The binding site on this transcriptional regulator from Paenibacillaceae mixes nonpolar side chains with charged and polar groups across helices, strands and loops. A binder must cover the former while compensating the latter for any water they lose. All structures and outcomes here are computed, and none is measured in an assay.

Target sequence: MTRENNIFDNMTLQEYLRGAAKRLPEQSASILMILKTKGSMNMNRLTLTAEINRSLLNKFVTPLEVMGLIQLDRYGMTKEYSLTALGEAFLNLK

Starting minibinder: QSEEELIEQLLENMRRGVTRLRDKLEKRRKKEDDDDDDDDFDFEDEEDLYKYLRFPRRELRFLEELEAKRGGGNGKFSEQATEILRIIDEILA

Predicted starting complex, target first:
């Protein structure tokens, strides 16, 4: 397999991430930074840490989920949001 | 190598995300009659959601074209992208 495509020099992936940066609310970007610095966490802790109203949380995490920047995993009775590898790449764009 | 792995992870994460969104929207259409987890999407959130779905929809089609031009043919990225696009089209219908 050749190295013709550098993931950060790949026009498709970089264009995707730049498009996401233009479209995401500021609160969504804050969530990404929180997950990077503090690790995965459940919804309760995320709302408290991000200082976001519980009723507004889905407004800011759903774009992140559908764009592939975070994921929600279920381990038994717990559900935790975590930063994906692409979410990490998004934060390194700037 | 790690580039291909990252793209594969992206596509799987997008598939999971759009699937979860479809399930939330189906629950909302049933008027929240069964469940105490309020995944609240009012009409304003729905319009924002269409904006976010159109972005990955367009970019996924571009990825399919790029993979095909590189001679990959029926690669695994194409299969994953097609499934994601099917789910997005279902949501937008």
């Amino acid at each position: 397999m050749t190295r013709e495509n550098n993931i950060f020099d790949n026009m498709t992936l970089q264009e995707y991430l730049r498009g996401a940066a233009k479209r995401l609310p500021e609160q969504s970007a804050s969530i990404l930074m929180i997950l990077k610095t503090k690790g995965s966490m459940n919804m309760n802790r995320l709302t408290l840490t991000a200082e976001i109203n519980r009723s507004l949380l889905n407004k800011f995490v759903t774009p992140l989920e559908v764009m592939g920047l975070i994921q929600l995993d279920r381990y038994g009775m717990t559900k935790e949001y975590s930063l994906t590898a692409l979410g990490e790449a998004f934060l390194n764009l700037k | 190598q790690s580039e291909e792995e990252l793209i594969e992870q992206l596509l799987e994460n997008m598939r999971r995300g759009v699937t979860r969104l479809r399930d939330k929207l189906e629950k909302r259409r049933k008027k929240e009659d069964d469940d105490d987890d309020d995944d609240d999407f009012d009409f304003e959130d729905e319009e924002d959601l269409y904006k976010y779905l159109r972005f990955p929809r367009r970019e996924l089609r571009f990825l399919e074209e790029l993979e095909a031009k590189r001679g990959g043919g029926n690669g695994k990225f194409s299969e994953q992208a097609t499934e994601i696009l099917r789910i997005i089209d279902e949501i937008l219908a």

The binder meets the target with two helices and the acidic loop between them. Every change is made in the binder, and each variant is compared with the reference, meaning the best design so far.

## Variant 1

Changing L to I at position 21 and E to V at position 59 is expected to leave binding much as it is. On the first helix, I21 only grazes target T62 and V66, where leucine rests firmly. On the second, V59 keeps target Y16 and adds M11. Loss and gain may cancel, and the starting design remains the reference.

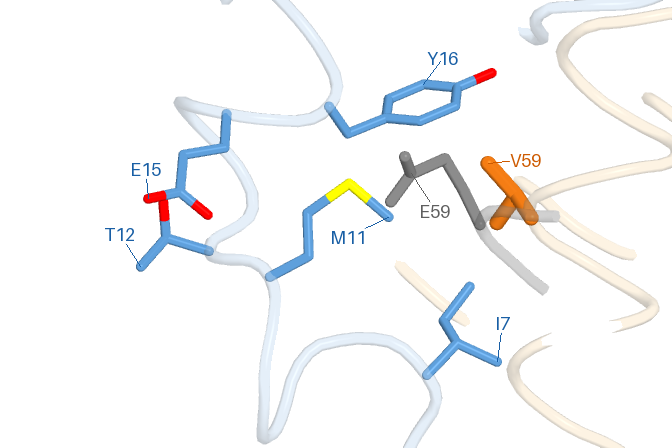
E to V at position 59 near target M11 and Y16, with the old side chain gray, the new one orange and target residues blue. Dashes in these pictures mark polar contacts in a single prediction; the description keeps to bonds found in a majority of the models.

## Variant 2

With R to I at position 20 and L to V at position 66, the reference is predicted to remain by far the better binder. The variant has no reliable placement. R20, on the first helix, pairs with target E65 and lies against L72, whereas L66 merely brushes target T12. Losing the salt bridge is thus the likelier cause.

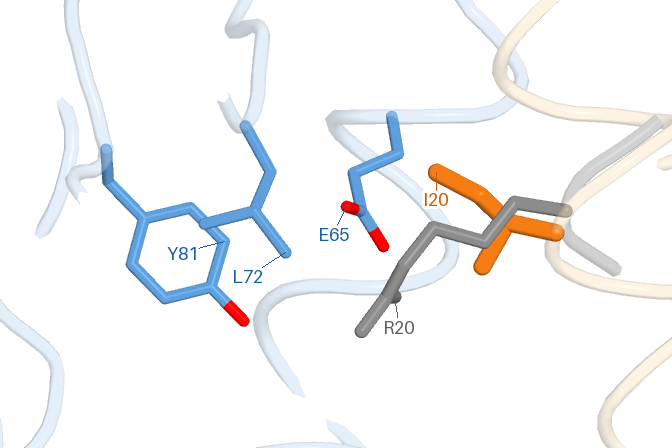
R to I at position 20, with target E65, L72 and Y81.

## Variant 3

The binder carrying L to A at position 49, Y to W at position 52 and E to D at position 59 shows a predicted gain in affinity and becomes the reference. In the second helix, W52 gives up tyrosine's hydrogen bond to the backbone of target R23 but stays against P25, P63 and M67, a nonpolar patch that plausibly suits the larger ring. A49 sheds a marginal contact, and D59 retains target Y16. No change can be credited alone.

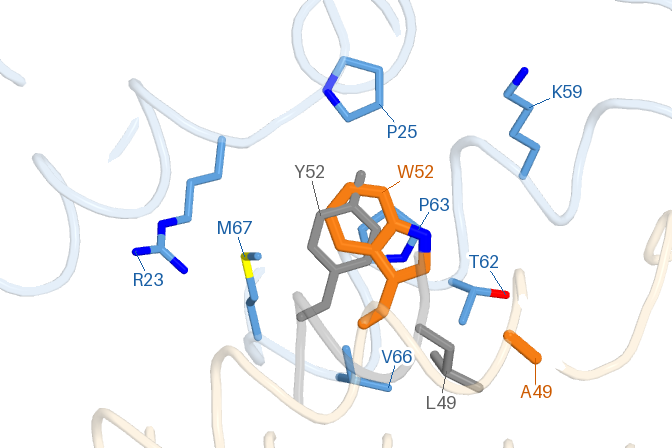
Y to W at position 52 and L to A at position 49, with target P25, T62, P63 and M67.

## Variant 4

Changing D to W at position 37, D to M at position 39, L to I at position 66 and R to L at position 70 undermines the modelled interaction. The two loop aspartates only skim the target, while L66 and R70 rest on target I7. No replacement finds a lasting partner, and the binder shifts, so the added nonpolar surface seems wasted. The reference stands.

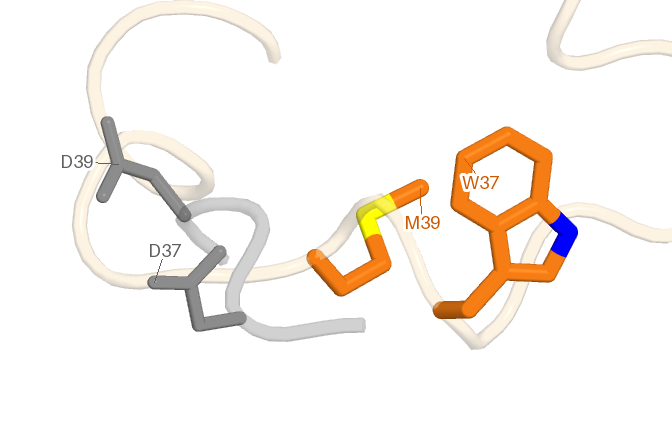
D to M at position 39 and D to W at position 37, with the old binder laid onto the new pose and no target residue close enough to draw.

## Variant 5

The calculation suggests that N to K at position 13 and M to S at position 14 greatly weaken binding. In the reference, which is kept, these first-helix residues cover target G68 and T84, and target M67, respectively. Serine offers much less nonpolar surface than methionine, but the variant adopts no dependable pose from which to read a cause.

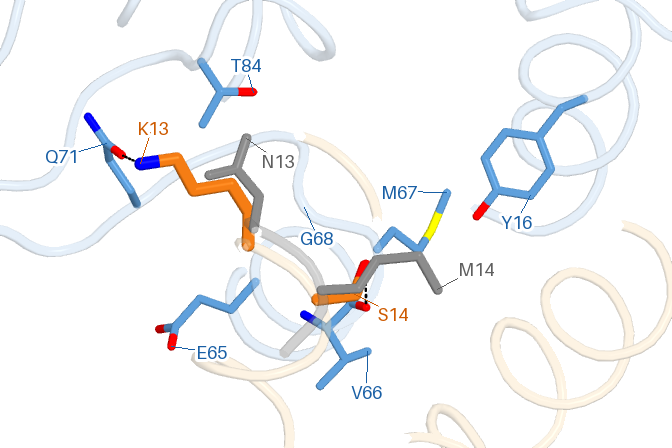
N to K at position 13 and M to S at position 14, with target M67, G68 and T84.

## Variant 6

Changing E to P at position 3, R to N at position 16, D to F at position 37 and R to Y at position 58 is expected to weaken binding, so the reference stays. On the first helix, R16 hydrogen-bonds to target Q71 and the L72 backbone and pairs with D73. The shorter, neutral asparagine does none of this, probably the main cost. P3 trades a hydrogen bond to the target L13 backbone for contact with D9, while F37 and Y58 find no steady partner.

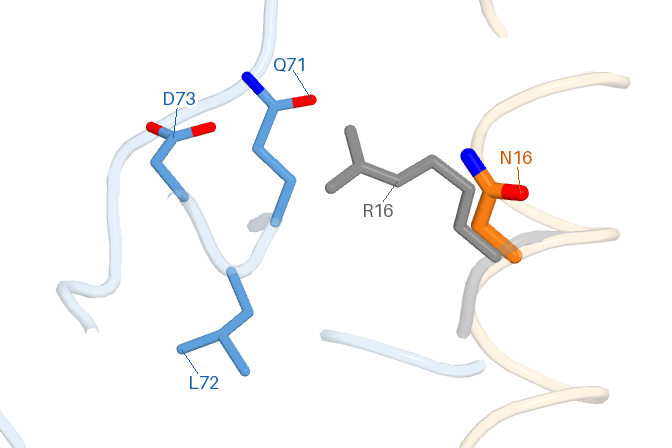
R to N at position 16, with target Q71, L72 and D73.

## Variant 7

With D to S at position 37, F to Y at position 41 and D to S at position 42, the reference is roughly matched in predicted binding and is retained. Y41 gains contact with target N58, S42 loosens from S55, and S37 loses a faint contact with K79. These loop positions appear tolerant.

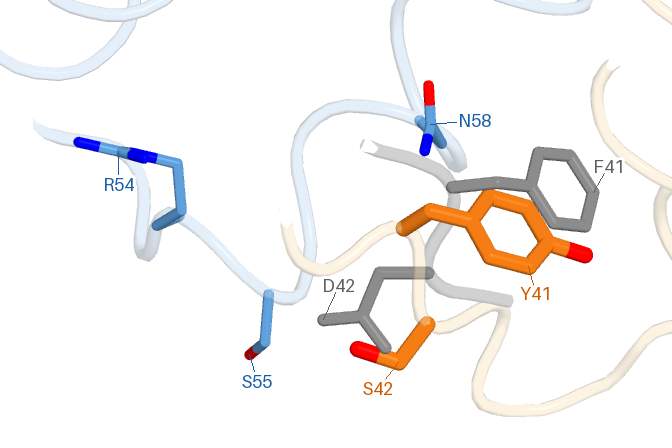
D to S at position 42 and F to Y at position 41, with target R54, S55 and N58.

## Variant 8

The binder carrying Q to G at position 9, N to L at position 13, L to H at position 66 and K to I at position 69 shows a predicted loss of affinity and is dropped. L13 covers target G68 and T84 as asparagine does, but G9 loses its light touch on A85, and H66 and I69 leave target I7. Glycine may also destabilize the first helix.

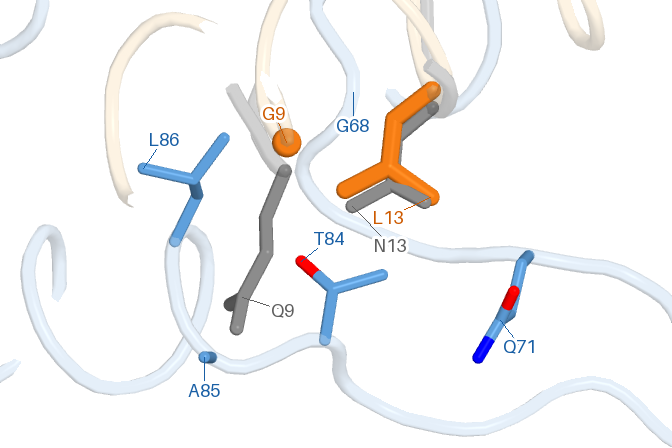
N to L at position 13 and Q to G at position 9, with target G68, T84 and A85.

## Variant 9

Changing N to K at position 13, M to S at position 14, D to N at position 48 and L to N at position 66 reinforces the modelled interaction, giving a new reference. K13 keeps target G68 and T84 and reaches Q71 with a hydrogen bond. S14 exchanges contact with target M67 for a hydrogen bond to the V66 backbone. The binder shifts, bringing its L6 against target A85 and A89.

The first two changes fare very poorly alone in variant 5, so their value depends on N48, N66 or both. These asparagines scarcely reach the target, and their contacts do not explain the reversal.

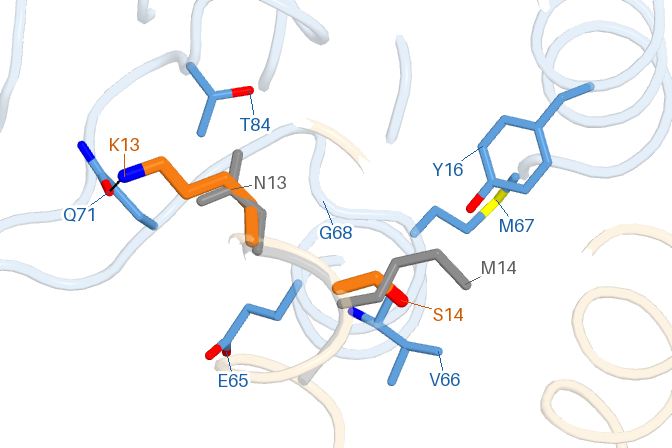
N to K at position 13 and M to S at position 14, with target V66, G68, Q71 and T84.

## Variant 10

The prediction is that L to K at position 6, N to E at position 66 and K to E at position 69 weaken binding severely. No convincing pose emerges, and the reference holds. Binder L6 sits among target L13, A85 and A89, where a charge would be costly to bury. Positions 66 and 69 are peripheral, although E69 might repel target D9.

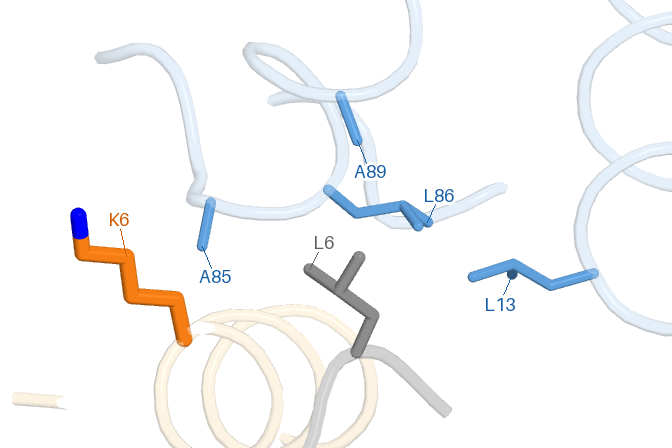
L to K at position 6, laid onto the earlier design's pose, with target L13, A85, L86 and A89.

## Variant 11

Changing R to L at position 16 and A to I at position 49 is expected to weaken binding, leaving the reference in place. Leucine cannot supply arginine's hydrogen bond to target Q71, and I49 makes no stable contact. Binder D45 also loses target N58. As in variant 6, position 16 seems to need a long polar side chain.

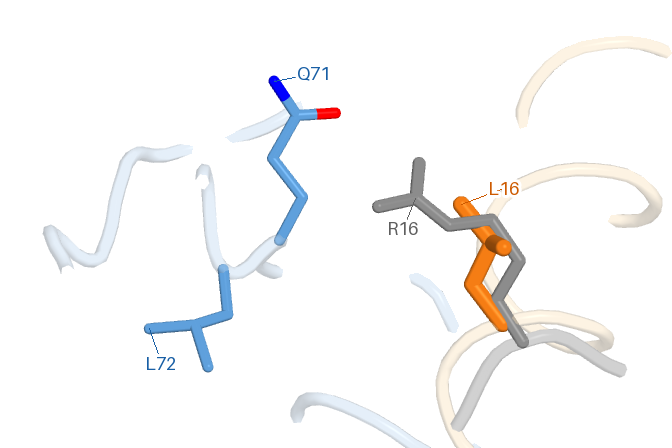
R to L at position 16, with target Q71 and L72.

## Variant 12

With K to R at position 13 and F to Y at position 62, the reference stays far ahead in predicted binding. R13 preserves lysine's contacts, while Y62, on the second helix, moves from target F8 and T12 to N10. Binder L6 and Q9 lose target A89 and A85, respectively. These modest differences hardly explain so large a decline.

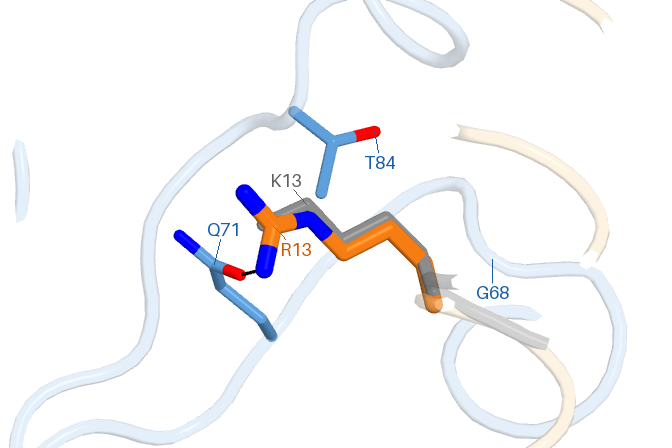
K to R at position 13, with target G68, Q71 and T84.

## Variant 13

The binder carrying E to Q at position 3, L to I at position 10, N to L at position 66 and R to K at position 70 shows a large predicted loss of affinity and is set aside. I10 keeps target L86 but exchanges Y16 for L13. Q3 loosens from target L13, L66 settles on T12, and K70 disengages. The binder shifts and its first helix loses further contacts, perhaps because isoleucine's branching fits poorly here.

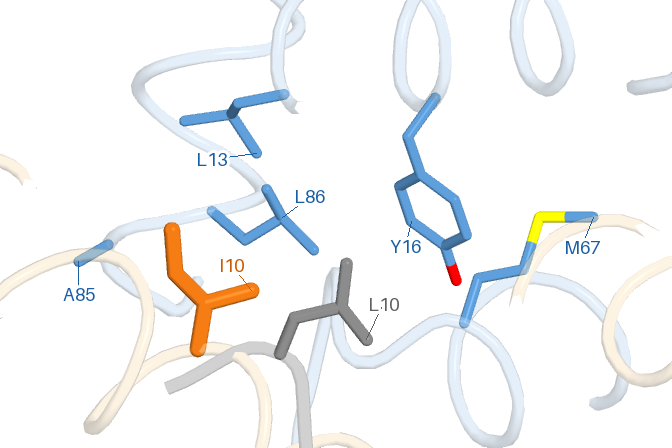
L to I at position 10, with target L13, Y16 and L86.

## Variant 14

Changing D to T at position 45, P to D at position 56 and R to H at position 70 badly undermines the modelled interaction, and the reference is kept. T45 trades a hydrogen bond to target N58 for contact with K59, H70 loses slight contacts, and the pose moves. P56 rests on target V66, whereas D56 does not, suggesting that a carboxylate is ill suited to this nonpolar spot.

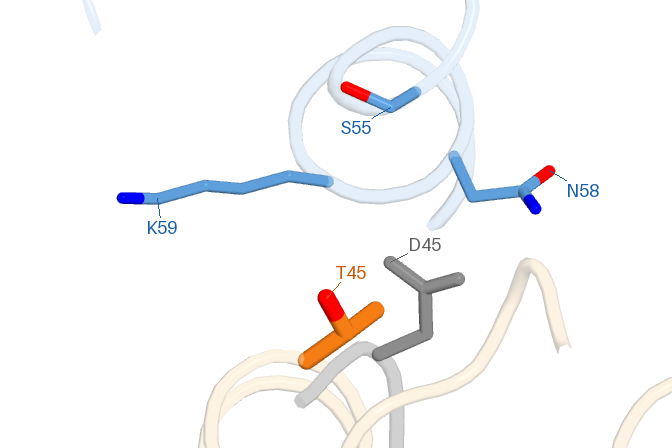
D to T at position 45, with target S55, N58 and K59.

## Variant 15

The calculation suggests that D to S at position 45, D to V at position 59 and L to Y at position 63 leave binding about the same, so none is adopted. S45 hydrogen-bonds to the target K59 backbone in place of N58. V59 keeps target Y16 but forfeits a salt bridge to R23, and Y63 sits more loosely on T12. New contacts from binder L6 and F55 may compensate.

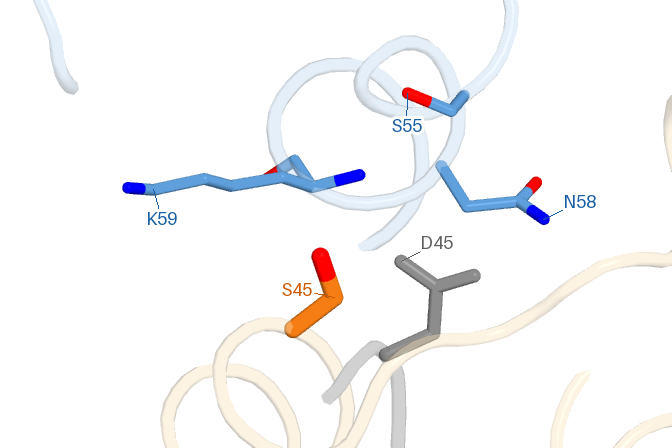
D to S at position 45, with target S55, N58 and K59.

## Variant 16

Changing R to L at position 20 and P to E at position 56 is expected to weaken binding sharply, and the reference stays. The variant has no trustworthy pose. Leucine cannot pair with target E65, and glutamate puts a charge where proline meets target V66. Either could be responsible.

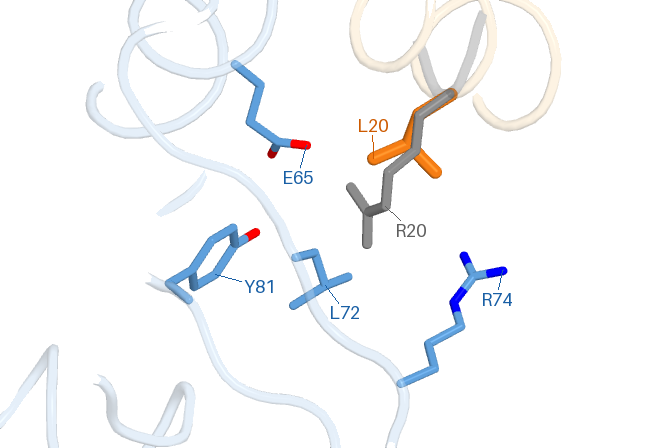
R to L at position 20, laid onto the earlier design's pose, with target E65, L72 and Y81.

## Variant 17

With L to V at position 6, R to Q at position 20 and D to R at position 37, the reference remains much the stronger predicted binder. Again the placement is uncertain. Glutamine is polar but lacks the charge to pair with target E65. Valine may also underfill the space by target L13, A85 and A89, and R37 brings a positive charge toward target K79.

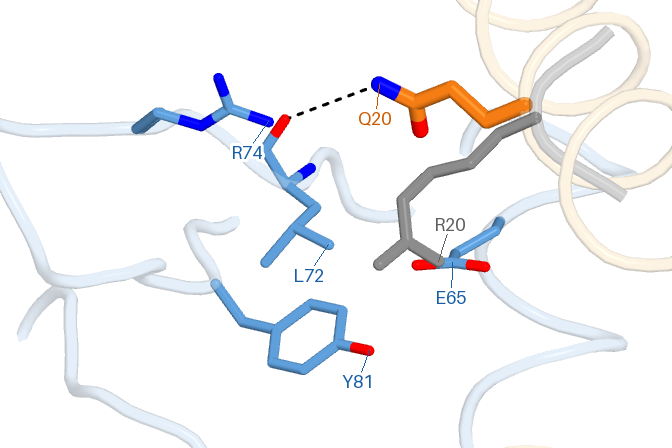
R to Q at position 20, with target E65, L72 and Y81.

## Variant 18

The binder carrying F to A at position 62 and E to R at position 65 shows a predicted gain in affinity and becomes the reference. F62 lies on target F8 and T12, whereas A62 meets N10 and M11 and forms a backbone-to-backbone hydrogen bond with M11. R65 pairs with target D9, where glutamate has no steady partner. Less bulk and a complementary charge plausibly let the second helix approach this target loop, though their contributions are not separated.

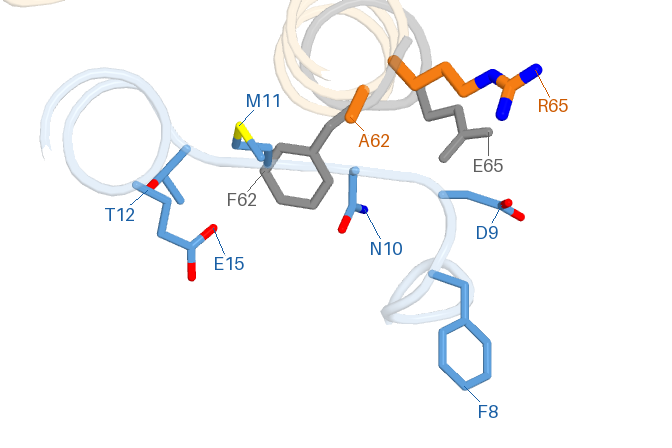
F to A at position 62 and E to R at position 65, with target D9, N10 and M11.

## What the site asks of a binder

The best design combines the changes of variants 3, 9 and 18. It is predicted to bind far better than the start, with a confidently modelled interface.

Final sequence: QSEEELIEQLLEKSRRGVTRLRDKLEKRRKKEDDDDDDDDFDFEDEENAYKWLRFPRRDLRALERNEAKRGGGNGKFSEQATEILRIIDEILA

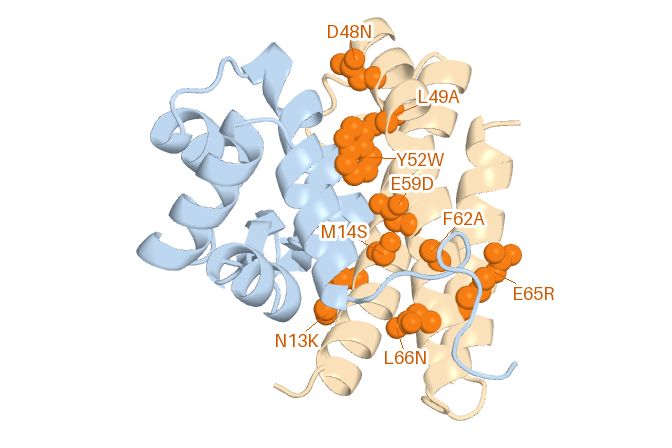
The final complex, with the target pale blue, the binder pale orange and side chains that differ from the start as orange spheres.

On the binder's first helix, the predictions favor leucines at positions 6 and 10 against the nonpolar surface of target L13, Y16, A85, L86 and A89. They favor arginine at 16 for target Q71, L72 and D73, and at 20 for target E65. Every variant lacking R20 loses a reliable pose, although each carries other changes. Binder K13 and S14 supply hydrogen bonds, but appear helpful only alongside the changes at 48 and 66.

On the second helix, the predictions favor nonpolar rings, W52 and P56, over the patch formed by target P63, V66 and M67, and a small residue at 62 with a positive one at 65 beside target D9 to M11. Position 59 accepts an acid or valine, and parts of the loop tolerate small polar replacements.

The predictions argue against removing either first-helix arginine, placing charge on the nonpolar patches, substituting β-branched residues for L6 or L10, and adding hydrophobic bulk where the target offers no partner.